# Mutations in a minibinder against a Bdellovibrio OsmC family protein

A helical lysine stands out at this site on the target, an OsmC family protein from Bdellovibrio: it meets both aromatic and acidic side chains of an 81-residue minibinder. All structures and binding outcomes here come from computed models of the complex, not from measurement.

Target sequence: MKFSVKSAAQPGIHVNWQTSTISTDQALPSAVPVQFGGLGRAFSPEDFYALSISNCLIGTFKVYAEKSALQFEEITCDCTLDVDRNEQGVPWMSKVDINVQLYHPSSKEKAEALIKKTIRESMVLNSIKTAINVHFEIIQ

Starting binder: NKEEEEIQKEIYEVEDLFFDVIWNYAQSKEQIDQGDAILIKFMKEIDELKANGASAEAFRAKEKEYRQKAKEFKEYLLARQ

Predicted structure:
Amino acid sequence: MKFSVKSAAQPGIHVNWQTSTISTDQALPSAVPVQFGGLGRAFSPEDFYALSISNCLIGTFKVYAEKSALQFEEITCDCTLDVDRNEQGVPWMSKVDINVQLYHPSSKEKAEALIKKTIRESMVLNSIKTAINVHFEIIQ
Amino acid sequence: NKEEEEIQKEIYEVEDLFFDVIWNYAQSKEQIDQGDAILIKFMKEIDELKANGASAEAFRAKEKEYRQKAKEFKEYLLARQ
């Protein structure tokens, strides 16, 4: 099983670029973030990293909820990513704080078990070195 | 502590056993609901043990009980396929 992406850019830290995947013909705008002196106004590498985490949690939960016939109104996942410098002065993604909210599930107890299963089985969370803090709330 | 972490991992393994049985063998909403009722009862009994400060031995006895219930539920579902 393989996934394929492409990014192509011209010179200049204020020159945004396009990023694509074989999964769709829609491209996404990409930028160096303003925090690193870029133009911003597009998705940064840090944004894509945090989005990979939030989207993995949402997608995995949707699969588990469907297999379990759990009904719900909405799931949200907010990620806050910290970028710090390591001992060599190189920036790295040091910590992520994740807040998951599940609205109006048909069974609170089942939803809680499935959210916990989603968090411990998330492929992205299990593949990264970033320190992970996850909180979730079920809203009735 | 390490023992509490091991017990929590074992509890998740029992929950996962029920999810695996339900996801692979239940063929109707009624059968899903039957499996859910057993799983939810396990989770409630675990919460009671935690609230009472139960020993690791008590948790493991409960886990063994529900591993057997998962096996019986799987056999129940297979007999109806």

That lysine is the target's Lys117. It lies in a helical stretch with Glu109, Lys110, Ala113, Leu114, Arg120 and Glu121, beside a patch formed by helical Tyr64, Lys67 and Ser68 and the loop residue Ala69. The binder meets this surface with its first two helices.

Every mutation is in the binder. Each variant is built on and compared with the working design, meaning the best design up to that point.

## Phe19→Lys

Phe19, in helix 1, rests against the target's Ala113, Leu114 and Lys117. Lysine here likely makes the binder much looser than the starting design. No reliable bound arrangement emerges, plausibly because a flexible, positive side chain replaces a ring on a largely nonpolar patch next to the target's Lys117.

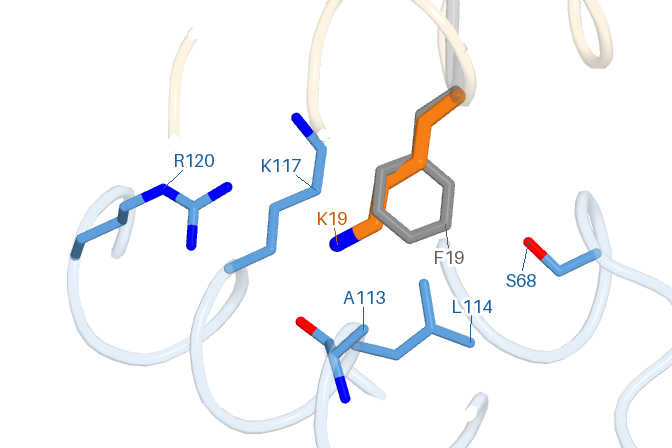
Phe19→Lys, laid onto the earlier pose near target Ala113, Leu114 and Lys117, with the old side chain gray, the new one orange and target residues blue. Each close-up shows one of several predicted models, with close polar atoms joined by dashes; the description keeps to bonds found in a majority of the models.

## Asp36→Asn

Asp36, in helix 2, lies against the target's Lys110 and forms a salt bridge with it. The asparagine form is predicted to perform far worse than the working design, and its placement on the target is uncertain. Asparagine probably gives up the charge pairing without adding nonpolar surface to compensate.

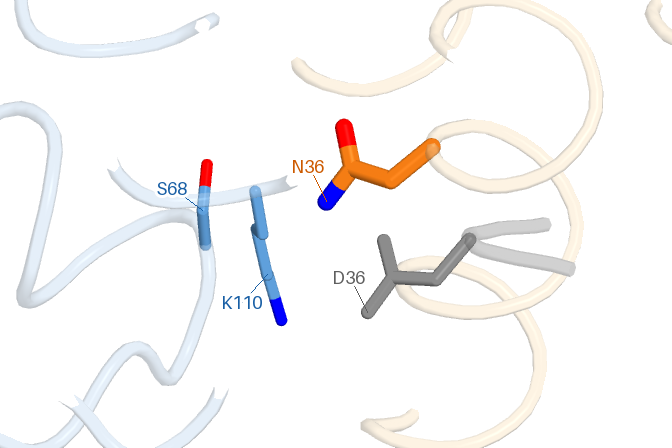
Asp36→Asn with target Ser68 and Lys110.

## Phe19→Tyr + Glu48→Ala

Phe19 covers the target's Ala113, Leu114 and Lys117, while Glu48, in helix 2, has no lasting contact. Under this pair, predicted affinity goes up, and the variant becomes the working design.

Tyr19 keeps a ring against Leu114 and Lys117, and Ala48 stays clear of the target. The binder's Ile32 now reaches Ser68 and Ala69, and its Asp33 pairs with Lys110, although its Met43 loses Glu109. Helix 2 may be seated better, but neither mutation can be credited alone.

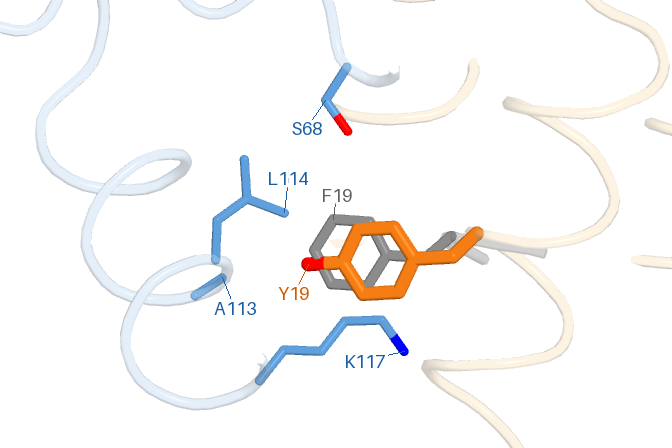
Phe19→Tyr with target Ser68, Ala113, Leu114 and Lys117.

## Glu57→Ala

Glu57 sits in helix 3 and makes no consistent contact with the target. The modeled complex suggests that alanine leaves binding about the same. Ala57 is also away from the interface, which probably explains the indifference, and the mutation is not kept.

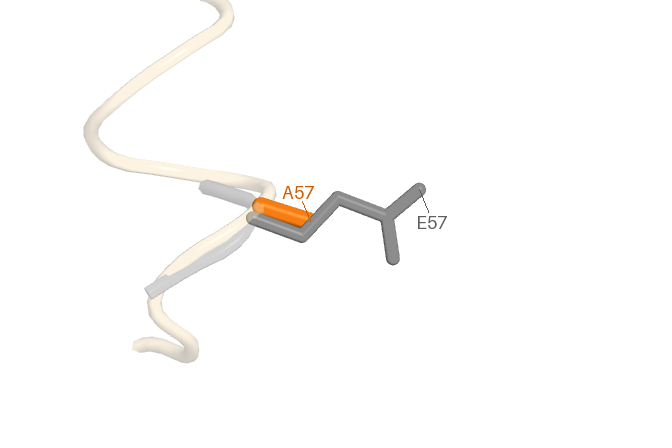
Glu57→Ala, with no target residue close enough to draw.

## Trp23→Asp + Ile40→Ser

Trp23, in helix 1, nestles among the target's Tyr64, Lys67 and Lys117 and hydrogen-bonds to Ser68; Ile40, in helix 2, touches Glu109. With both mutations, the target is expected to find the binder a far looser partner. The model yields no dependable complex. Small polar side chains presumably cannot replace the lost packing surface, though the share due to each is unknown.

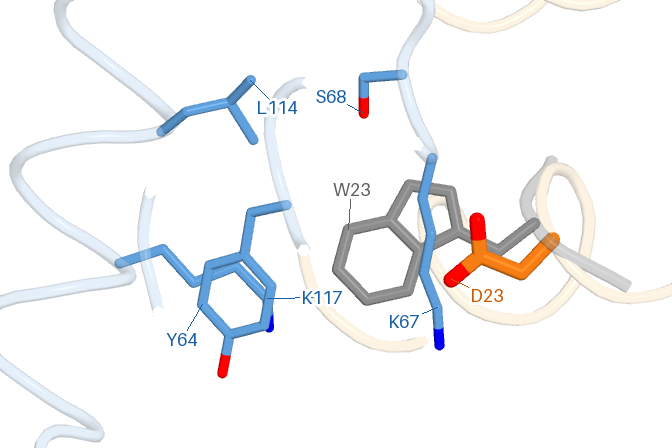
Trp23→Asp, laid onto the earlier pose near target Tyr64, Lys67, Ser68 and Lys117.

## Asp16→Glu

Asp16, in helix 1, forms salt bridges with the target's Lys117 and Arg120, close to the like-charged Glu121. Glutamate likely makes the binder much looser, and no binding mode is modeled with confidence. Since the charge is unchanged, the longer side chain may fit poorly or approach Glu121 too closely, but no contacts are available to confirm this.

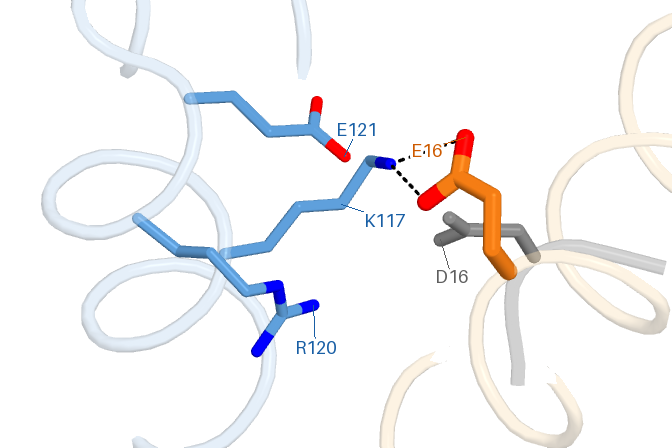
Asp16→Glu with target Lys117, Arg120 and Glu121.

## Tyr12→Asp + Asp36→Arg

Tyr12, in helix 1, leans on the target's Arg120, and Asp36 pairs with Lys110. This form is predicted to perform far worse than the working design, with no trustworthy placement on the target. Arginine would set a positive charge beside Lys110, a plausible penalty, but the loss of packing at position 12 may also contribute.

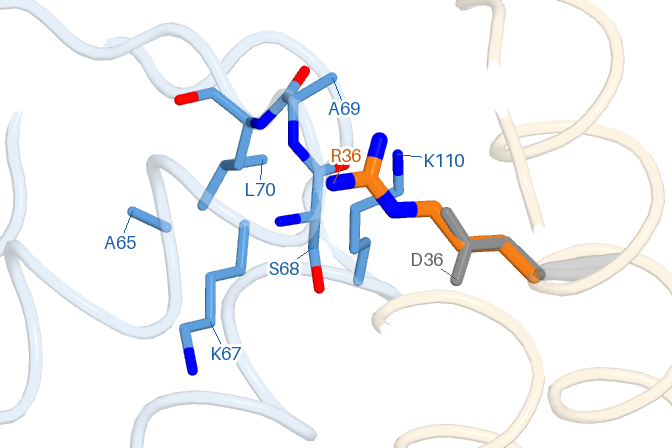
Asp36→Arg, laid onto the earlier pose near target Lys67, Ser68, Ala69 and Lys110.

## Ala26→Ser + Asp36→Glu

Ala26 lies in a binder loop without regular target contact, while Asp36 bridges to the target's Lys110. Under these mutations, computed affinity rises, and both pass into the working design.

Glu36 keeps the salt bridge and adds a hydrogen bond to Ser68, whereas Ser26 remains off the target. The binder's Lys29 takes over contact with Ala69 from Ile32, and its Ile40 gains Lys110. Glutamate's longer reach may help span the two parts of the site, although its effect is not separated from the serine's.

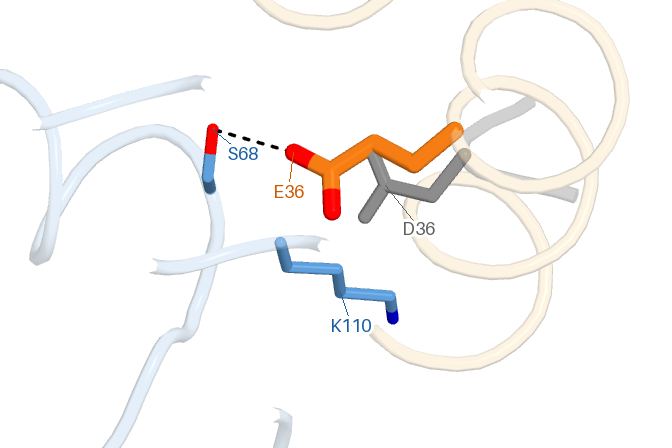
Asp36→Glu with target Ser68 and Lys110.

## Glu36→Phe

Glu36 hydrogen-bonds to the target's Ser68 and both touches and pairs with Lys110. The modeled complex suggests that phenylalanine tightens binding greatly, and this variant becomes the working design.

The ring lies against Ser68, Lys110 and now Leu114. The binder's Tyr19 also gains a hydrogen bond to the backbone of Ala113, while its Ile40 loses Lys110. Covering the leucine and the hydrocarbon part of the lysine appears to be worth more than the polar bonds given up. Charge is therefore dispensable here, apparently provided that enough packing replaces it, which asparagine could not offer.

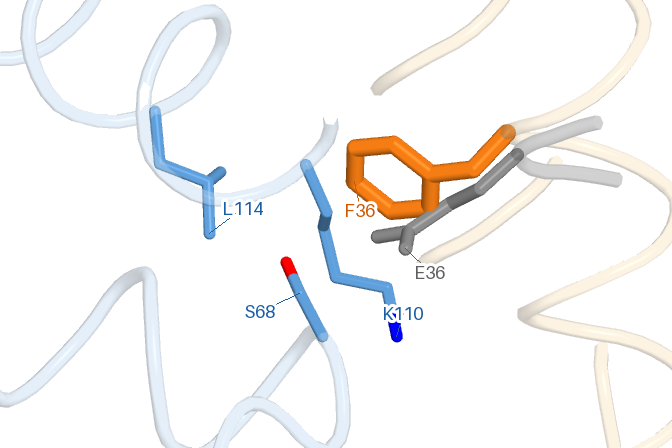
Glu36→Phe with target Ser68, Lys110 and Leu114.

## Tyr12→Thr

Tyr12 lies along the target's Arg120. If threonine is engineered in, the target is expected to find an essentially unchanged partner. Thr12 still touches Arg120, suggesting that this contact needs no aromatic ring. The working design retains tyrosine.

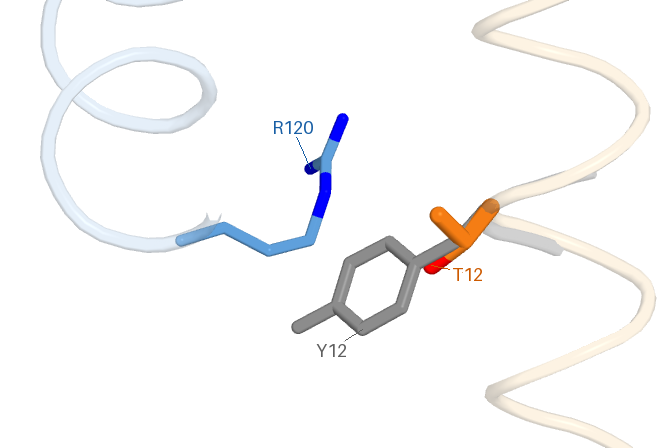
Tyr12→Thr with target Arg120.

## Tyr12→Phe + Ile32→Ala

Tyr12 contacts the target's Arg120, and Ile32, in helix 2, rests on Ser68. Together, the mutations likely make the binder looser than the working design. Phe12 maintains its contact, but Ala32 only grazes Ser68. Because position 12 tolerates threonine, lost bulk at position 32 is the likelier cause, though it is not tested alone.

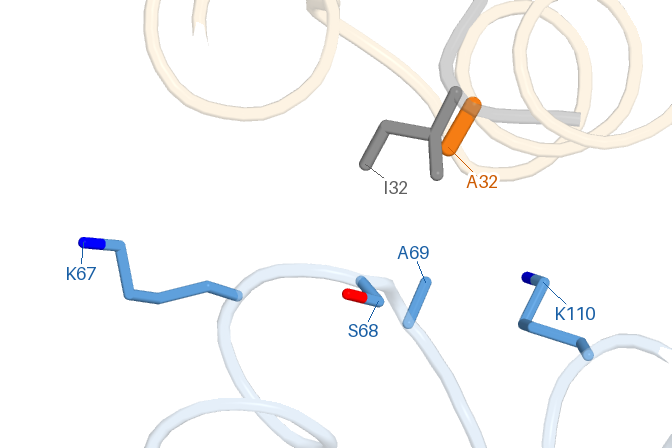
Ile32→Ala with target Lys67, Ser68, Ala69 and Lys110.

## Phe36→Met + Ile40→Arg

Phe36 sits among the target's Ser68, Lys110 and Leu114, with the binder's Ile40 one turn along, against Glu109. This form is predicted to perform far worse than the working design, and no convincing complex forms in the model. Methionine lacks the flat ring, and arginine, though it could pair with Glu109, would also lie near Lys110. Either change could be responsible.

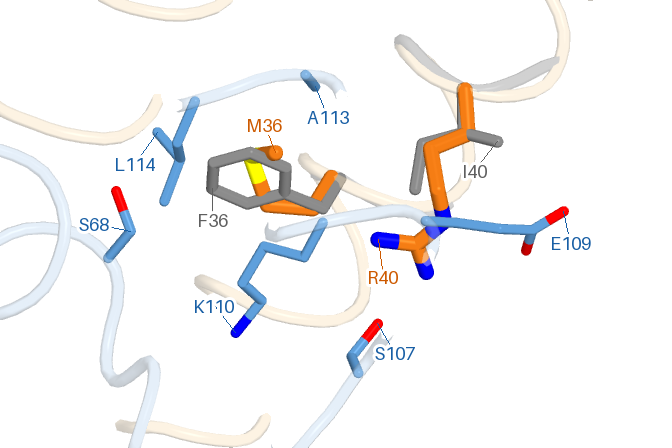
Phe36→Met + Ile40→Arg, laid onto the earlier pose near target Ser68, Glu109, Lys110 and Leu114.

## Glu15→Gln + Phe36→Leu

In the working design, Glu15 of helix 1 forms a salt bridge with the target's Arg120, and Phe36 spans Ser68, Lys110 and Leu114. Under this pair, predicted affinity falls steeply.

Gln15 hardly reaches Arg120, and Leu36 retains only Lys110. The binder's Asp33 and Ile40 now press on that lysine, and its Lys29 brings a like charge close to it. Leucine seems too small to fill the ring's place, but the lost salt bridge may matter as well.

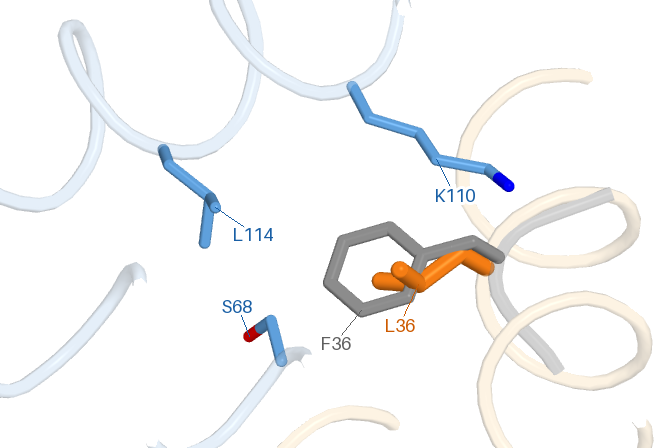
Phe36→Leu with target Ser68, Lys110 and Leu114.

## Asp16→Ala + Ile40→Thr

Asp16 pairs with the target's Lys117 and Arg120, and Ile40 touches Glu109. The modeled complex suggests that these mutations loosen binding. Thr40 preserves the Glu109 contact, whereas Ala16 has no stable partner. The missing salt bridges are the likelier explanation, although the smaller side chain at position 40 may contribute.

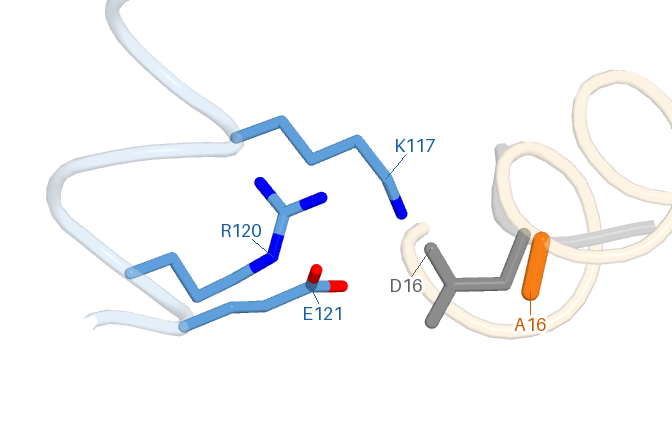
Asp16→Ala with target Lys117, Arg120 and Glu121.

## Glu15→Asp + Asp16→Lys

Glu15 and Asp16 both pair with the target's Arg120, and Asp16 also pairs with Lys117. With both mutations, the target is expected to find the binder a looser partner. Asp15 keeps its salt bridge, but Lys16 makes no lasting contact, even with the nearby Glu121. The charge reversal probably accounts for the loss, though it is not isolated.

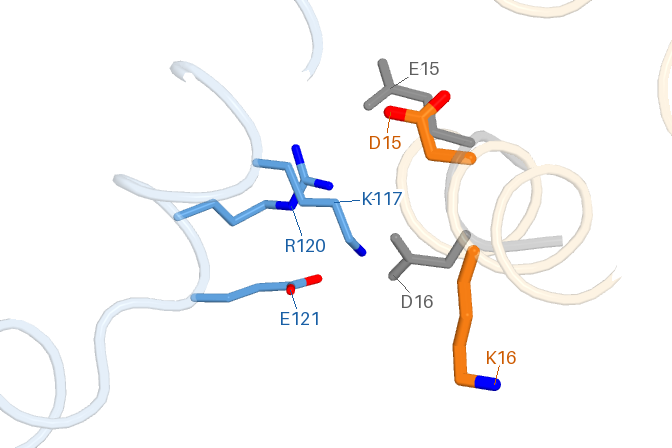
Glu15→Asp + Asp16→Lys with target Lys117, Arg120 and Glu121.

## Tyr12→Asp + Phe36→Ser

Tyr12 rests on the target's Arg120, and Phe36 on Ser68, Lys110 and Leu114. These mutations likely make the binder far looser, and its position on the target becomes unresolved. Serine would leave the ring's space largely empty. However, Tyr12→Asp appears in both this variant and the earlier one with Asp36→Arg, so it cannot be assumed harmless.

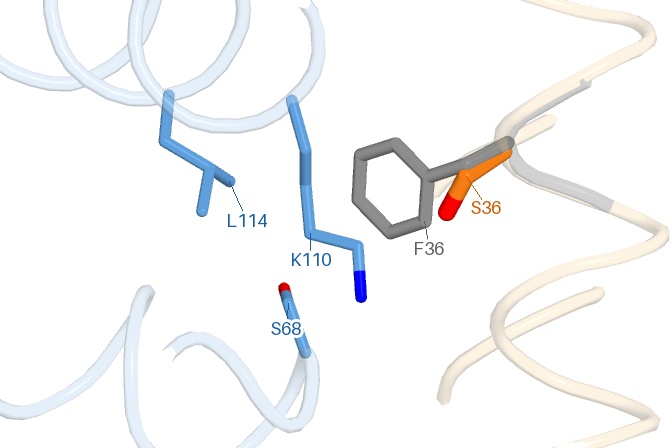
Phe36→Ser, laid onto the earlier pose near target Ser68, Lys110 and Leu114.

## Tyr19→His

Tyr19 lies against the target's Leu114 and Lys117 and hydrogen-bonds to the backbone of Ala113. The histidine form is predicted to perform worse than the working design. His19 retains only Lys117, suggesting that the smaller, more polar ring neither covers the leucine nor reaches the backbone.

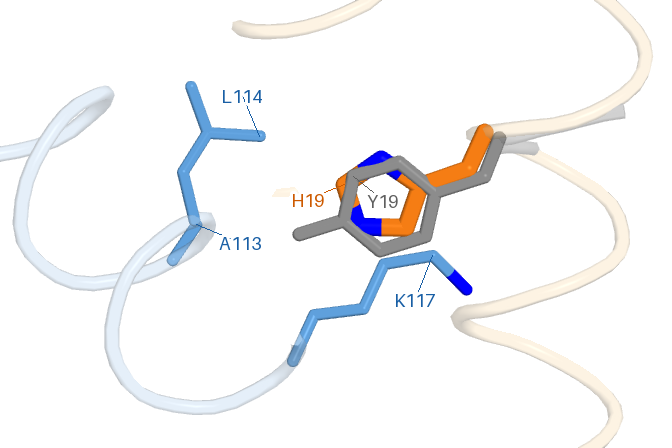
Tyr19→His with target Ala113, Leu114 and Lys117.

## Glu15→Arg + Lys44→Arg

Glu15 forms a salt bridge with the target's Arg120, and Lys44, in helix 2, forms one with Glu109. Under the two mutations, computed affinity drops sharply, leaving no credible bound arrangement. Arg15 would turn attraction to Arg120 into repulsion, making it the stronger suspect, but the charge-preserving change at position 44 is not tested separately.

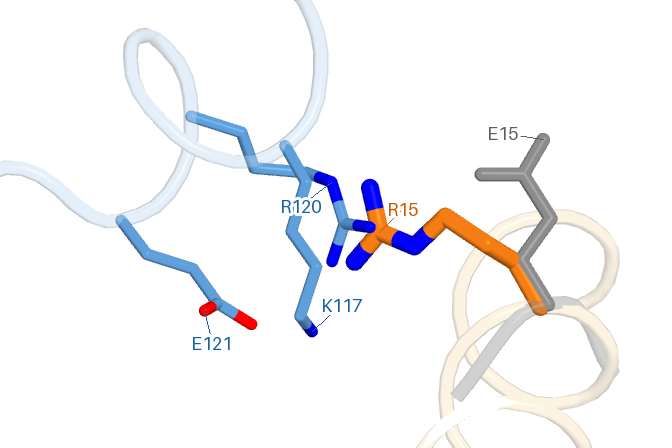
Glu15→Arg, laid onto the earlier pose near target Lys117, Arg120 and Glu121.

## The resulting design

The best design overall is the Glu36→Phe variant, which differs from the start by Phe19→Tyr + Ala26→Ser + Asp36→Phe + Glu48→Ala. Its interface is modeled with confidence, and it is predicted to bind far better than the starting binder.

Final binder: NKEEEEIQKEIYEVEDLFYDVIWNYSQSKEQIDQGFAILIKFMKEIDALKANGASAEAFRAKEKEYRQKAKEFKEYLLARQ

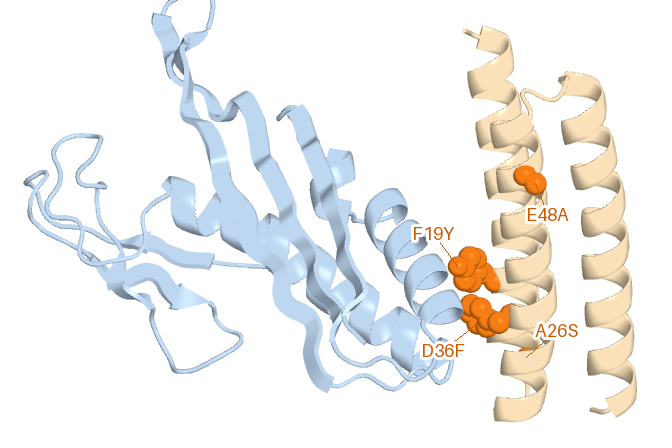
The whole final complex, with the target pale blue, the binder pale orange and the side chains that differ from the start as orange spheres.

## What this target wants from a binder

The predictions favor an aromatic center, despite the site's many charges. The clearest preference is for phenylalanine at binder position 36, against the target's Ser68, Lys110 and Leu114. Position 19 suits a large ring, with tyrosine able to cover Leu114 and bond to the Ala113 backbone. The binder's Trp23 fills the patch around the target's Tyr64, Lys67 and Lys117, and isoleucines at 32 and 40 add packing, though these positions are changed only in combinations.

Around that center, the models favor complementary charges: aspartate at 16 for the target's Lys117 and Arg120, and an acid at 15 for Arg120. The binder's Asp33 and Lys44 also pair with the target's Lys110 and Glu109, respectively. Position 12 accepts threonine, and position 57 accepts alanine.

The predictions argue against positive side chains facing the target's basic residues, as at binder positions 15, 16, 19 and 36, and against shrinking the aromatic rings. Even conservative changes call for caution, since Asp16→Glu and Asp36→Asn each bring a large predicted loss of binding.